The target was a bacterial GIY-YIG domain-containing protein: MCYVYVLQSEKDRGLYIGFTANLRRRLAEHQQGVSISTKSRRPWRLIYYEAYLEKLDAEGREKFLKSGAGRTFLKKQLRNHFELFPLTPRDLT

The starting binder was a nanobody: EVQLVESGGGLVQAGESLRLSCAASGSTFGIETMGWYRQPPGKQREGVAAITSLGREYYAESVKGRFAISKANAKNTVYLQMNSLRPEDTAVYYCKVRKMIDSYWGQGTQVTVSS

The site combined target helices (L23, R24, L27, Q31, L84), strands (R13, R45, L46, I47, Y49) and loops (E10, K11, P43, F85). Initially, the binder's CDR1 loop reached target Q31, CDR2 met E10, P43 and F85, and CDR3 met L23, R24 and L46. Numbering is sequential along each chain rather than by an antibody scheme, and all mutations are in the binder. Every structure and outcome here was computed; none was measured.

## Step 1: S53D

S53, in CDR2, had no consistent target contact. With aspartate there, the design was predicted to bind far better and became the working design. D53 formed a salt bridge with target R45, which apparently outweighed the like charge of nearby target E10. Binder Y58 also gained packing and a hydrogen bond with target R13.

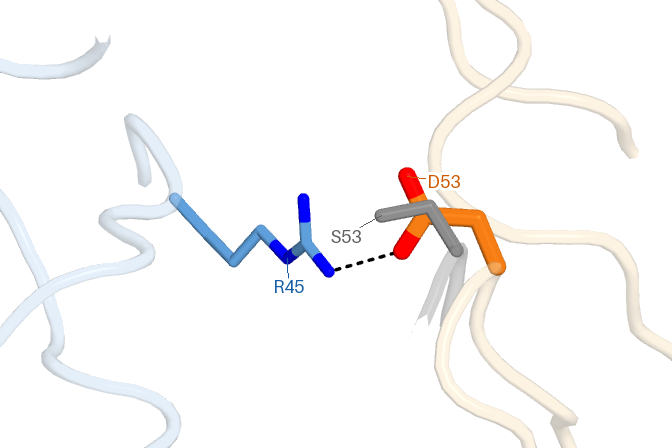
S53D beside target R45, with the old side chain gray, the new one orange and the target blue. Only one of the repeated predictions is pictured each time, with dashes for its possible hydrogen bonds; some don't hold up in repeat predictions, and the text doesn't count them.

## Step 2: A50S

A50, in CDR2, rested against target F85. Serine made a far poorer predicted binder, so alanine stayed. No reliable complex emerged, but a polar hydroxyl may be poorly suited to this contact with an aromatic ring.

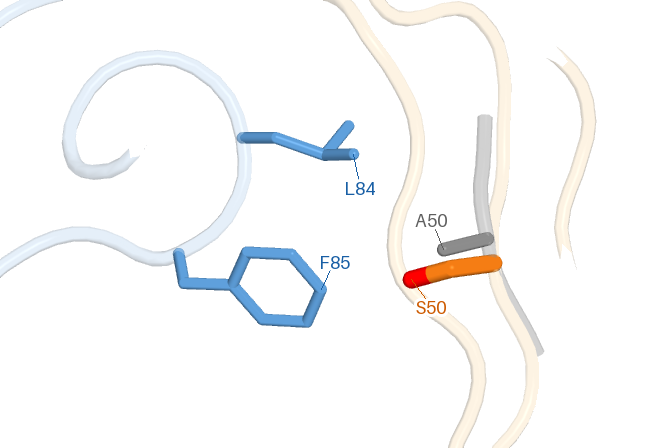
A50S near target L84 and F85.

## Step 3: A50I+R98Y

A50 touched target F85, while R98 in CDR3 hydrogen-bonded to the backbone of target L46. Predicted binding was sharply reduced, and both mutations were dropped. The binder could not be placed confidently. Isoleucine may have crowded F85, though either mutation could have been responsible.

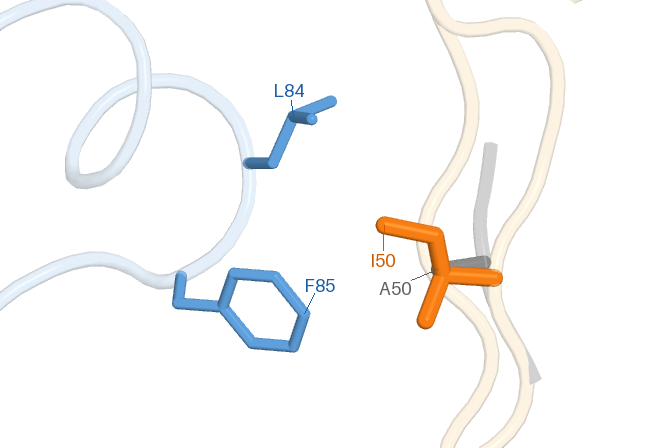
A50I near target L84 and F85.

## Step 4: L54M+Y58A

In CDR2, L54 lay against target P43, while Y58 touched target R13, L84 and F85 and hydrogen-bonded to R13. The variant was far less likely to bind, by the model, and was discarded. Its placement was uncertain, but removing such a well-connected ring is a plausible cause.

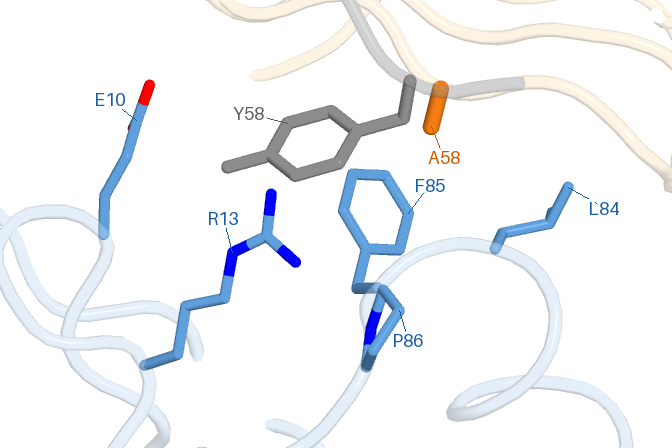
Y58A among target E10, R13, L84, F85 and P86.

## Step 5: R98V+D102H

In CDR3, R98 bonded to the backbone of target L46, and D102 formed a salt bridge with target R24. Predicted binding was essentially unchanged, and the working design stood. V98 made no lasting contact, while H102 hydrogen-bonded to R24, suggesting that neither original interaction was essential.

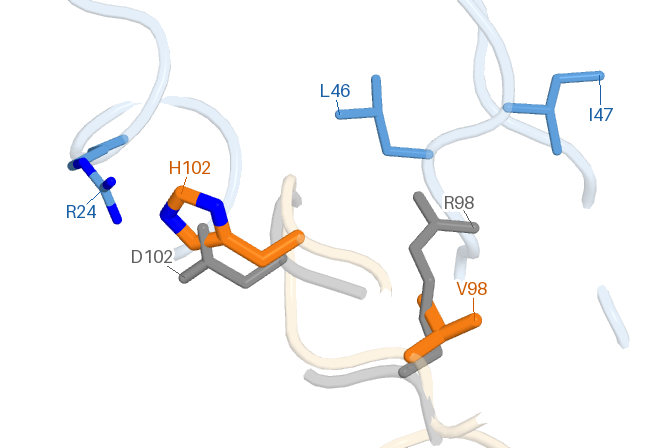
R98V+D102H beside target R24, L46 and I47.

## Step 6: Y59S

Y59, in CDR2, only grazed target L84. The modelled interaction stayed about as strong, and the mutation was not kept. Serine also just brushed L84, so the ring had probably contributed little.

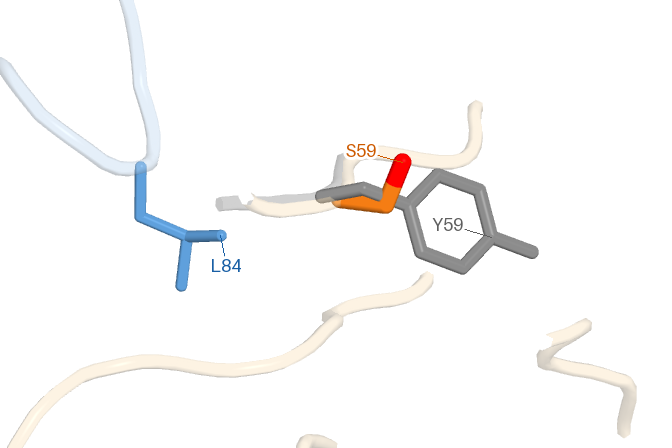
Y59S near target L84.

## Step 7: Y58W+Y59L

Y58 spanned target R13, L84 and F85, whereas Y59 scarcely reached L84. This pair was predicted to bind far worse and was set aside, leaving no dependable structure. Since position 59 had tolerated serine, the bulkier tryptophan at 58 was the likelier cause.

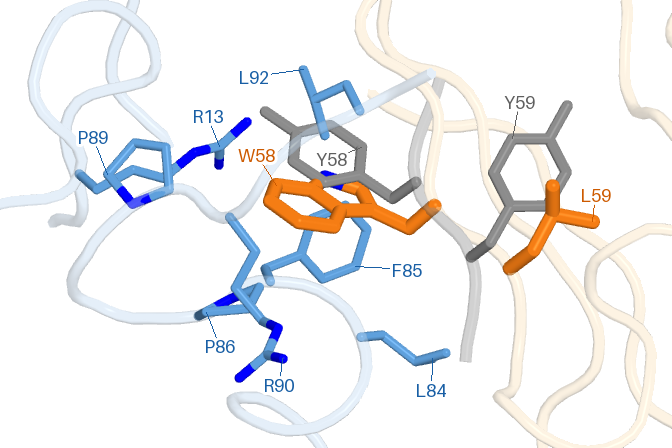
Y58W+Y59L with target residues including R13, L84, F85 and P86.

## Step 8: D53Q+R98M

D53 paired with target R45, and R98 bonded to the backbone of target L46. The modelled interaction got weaker, so neither mutation was kept. Q53 settled against target P43 and M98 against R45. Binder L54 gained contacts with target E10, and Y58 with target P86, but Y58 lost target R13 and binder M100 lost target L27. Given step 5, the missing salt bridge probably mattered more than the loss of R98.

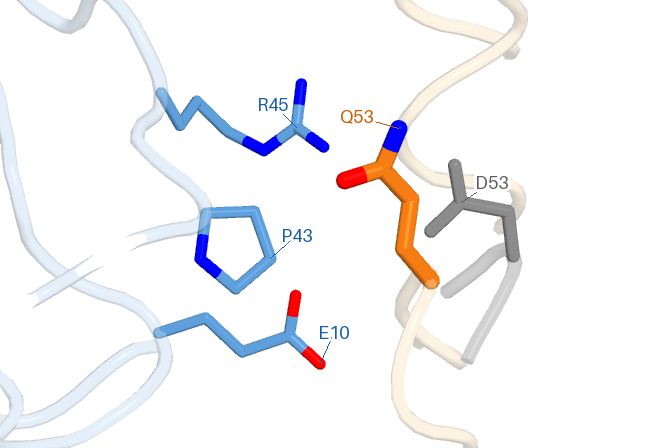
D53Q among target E10, P43 and R45.

## Step 9: L54P+Y58F

L54 touched target P43, and Y58 combined ring packing with a hydrogen bond to target R13. The variant was about as likely to bind, by the model, and was not adopted. P54 met target E10, while F58 still lay against target R13 and F85. The ring may therefore have mattered more than its hydroxyl here.

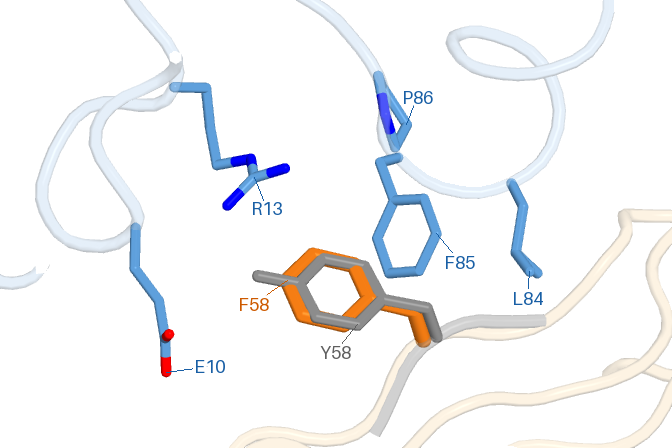
Y58F among target E10, R13, L84, F85 and P86.

## Step 10: A50F+I101V

A50 contacted target F85, and I101 in CDR3 contacted target R24 and L46. The result was a far poorer predicted binder and was dropped. Without a trustworthy bound structure, crowding at 50 and reduced packing at 101 both remained possible explanations.

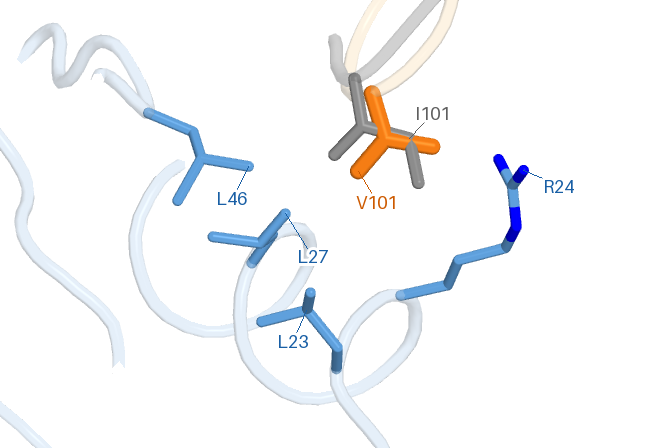
I101V near target L23, R24, L27 and L46.

## Step 11: E32Y+Y58I

E32, in CDR1, lightly brushed target Q31 and R45, while Y58 engaged target R13, L84 and F85. Predicted binding was greatly reduced, and the working design stood. The model found no convincing arrangement. Branched isoleucine may be a poor substitute for a flat ring, although E32Y could also have contributed.

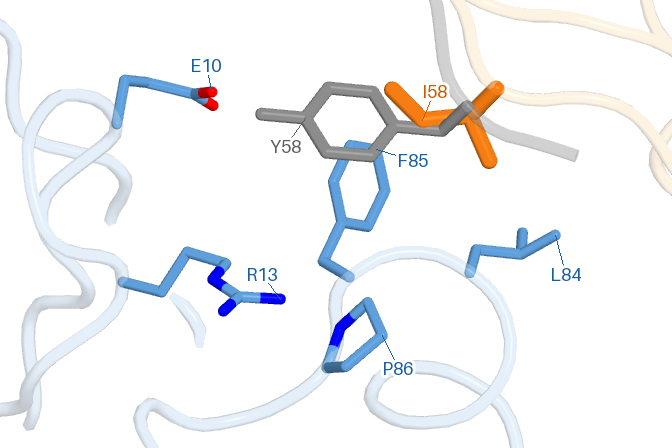
Y58I among target E10, R13, L84, F85 and P86.

## Step 12: D53S+M100L

D53 held the salt bridge to target R45, and M100 in CDR3 leaned on target L27. The modelled interaction got much weaker, and the pair was rejected. L100 still touched L27, but S53 hardly reached target E10 or R45, and binder Y58 lost target R13. This mirrored step 1, pointing to the loss of aspartate.

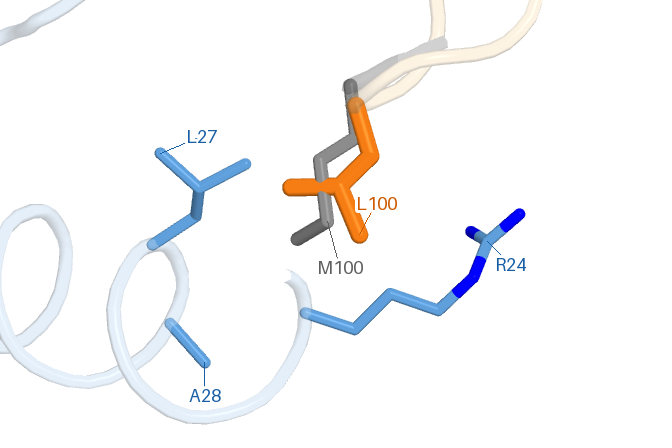
M100L beside target R24, L27 and A28.

## Step 13: T52S+I101F

T52, in CDR2, touched and hydrogen-bonded to target E10, while I101 met target R24 and L46. Predicted binding was improved, and both mutations entered the working design. S52 kept the hydrogen bond, and F101 reached target L23, R24, L27, L46 and Y49. Binder Y58 gained a hydrogen bond to E10, while binder D102 lost its salt bridge with R24. Fuller coverage of a largely hydrophobic patch may explain the gain, though neither mutation was tested alone.

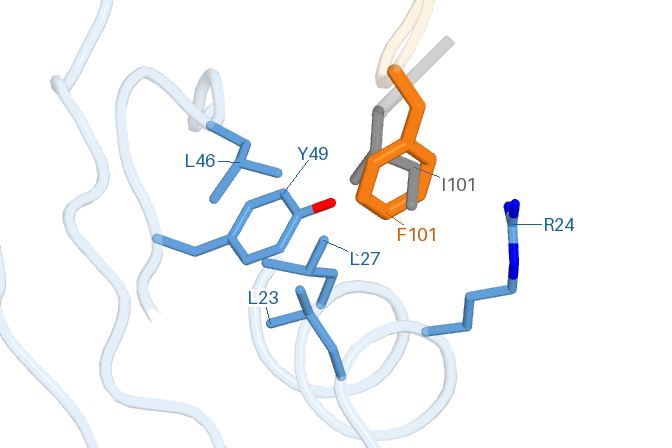
I101F among target L23, R24, L27, L46 and Y49.

## Step 14: L54I+M100I

L54 rested on target P43, and M100 on target L27. The variant was a better predicted binder and became the working design. I54 touched target E10 as well as P43, I100 retained L27, and binder R56 stopped packing against E10. The more constrained isoleucines may have fitted more snugly, but their contributions could not be separated.

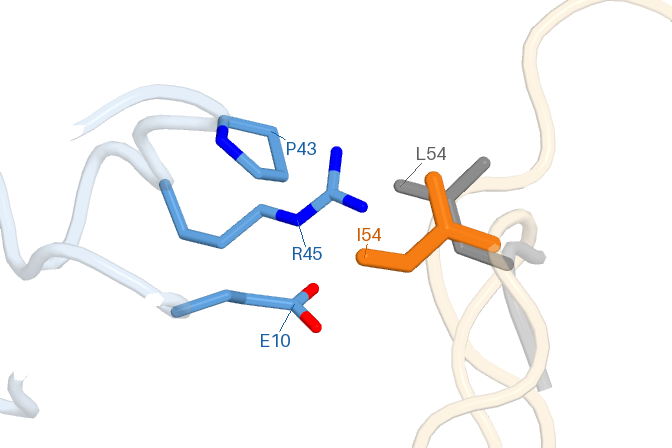
L54I near target E10, P43 and R45.

## Step 15: Y58F+F101V

Y58 now hydrogen-bonded to target E10 and R13 alongside its ring contacts, and F101 covered the patch around target L46. The pair was predicted to bind far worse and was discarded. F58 touched target E10 and F85 but no longer R13, V101 only skimmed target L46 and Y49, and binder I100 lost target L27. Binder R56 regained packing against E10. Since F58 was tolerated in step 9, shrinking residue 101 probably cost the most.

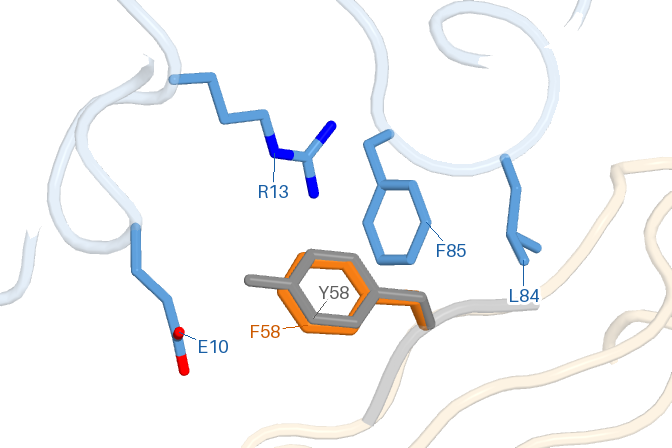
Y58F beside target E10, R13, L84 and F85.

## Step 16: E32Q+S52T

E32 by now lay against target R45 in a salt bridge, and S52 hydrogen-bonded to target E10. Predicted binding was about the same, so the working design stayed. Q32 kept the packing without the charge pair, T52 added packing to its bond with E10, and binder I100 lost target L27. These changes may have been minor or may have offset each other.

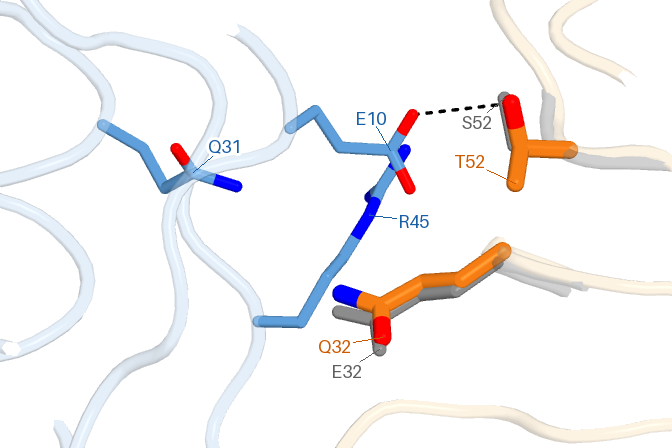
E32Q+S52T near target E10, Q31 and R45.

## The final design

The best design carried T52S+S53D+L54I+M100I+I101F and was predicted to bind far better than the start, in a confidently modelled complex.

Its sequence was: EVQLVESGGGLVQAGESLRLSCAASGSTFGIETMGWYRQPPGKQREGVAAISDIGREYYAESVKGRFAISKANAKNTVYLQMNSLRPEDTAVYYCKVRKIFDSYWGQGTQVTVSS

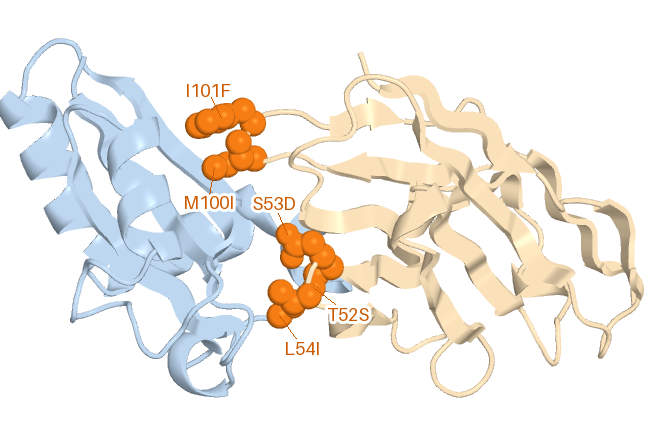
The final complex, with the target pale blue, the binder pale orange and the mutated side chains as orange spheres.

## What this target wants

The predictions most clearly favored aspartate at binder position 53, opposite target R45. They also favored a large aromatic side chain at 101, covering target L23, R24, L27, L46 and Y49. At 58 they supported a tyrosine-sized ring against target R13 and F85, and at 50 a small, nonpolar alanine beside F85.

Around those positions, the favored design had a small hydroxyl-bearing residue at 52 for target E10, and isoleucines at 54 and 100 for target P43 and L27. Binder positions 32, 59, 98 and 102 each tolerated at least one replacement.

The predictions argued against removing the negative charge at 53 or putting serine at 50. With less certainty, because the mutations came in pairs, they also disfavored bulk at 50, valine at 101, and alanine, isoleucine or tryptophan at 58.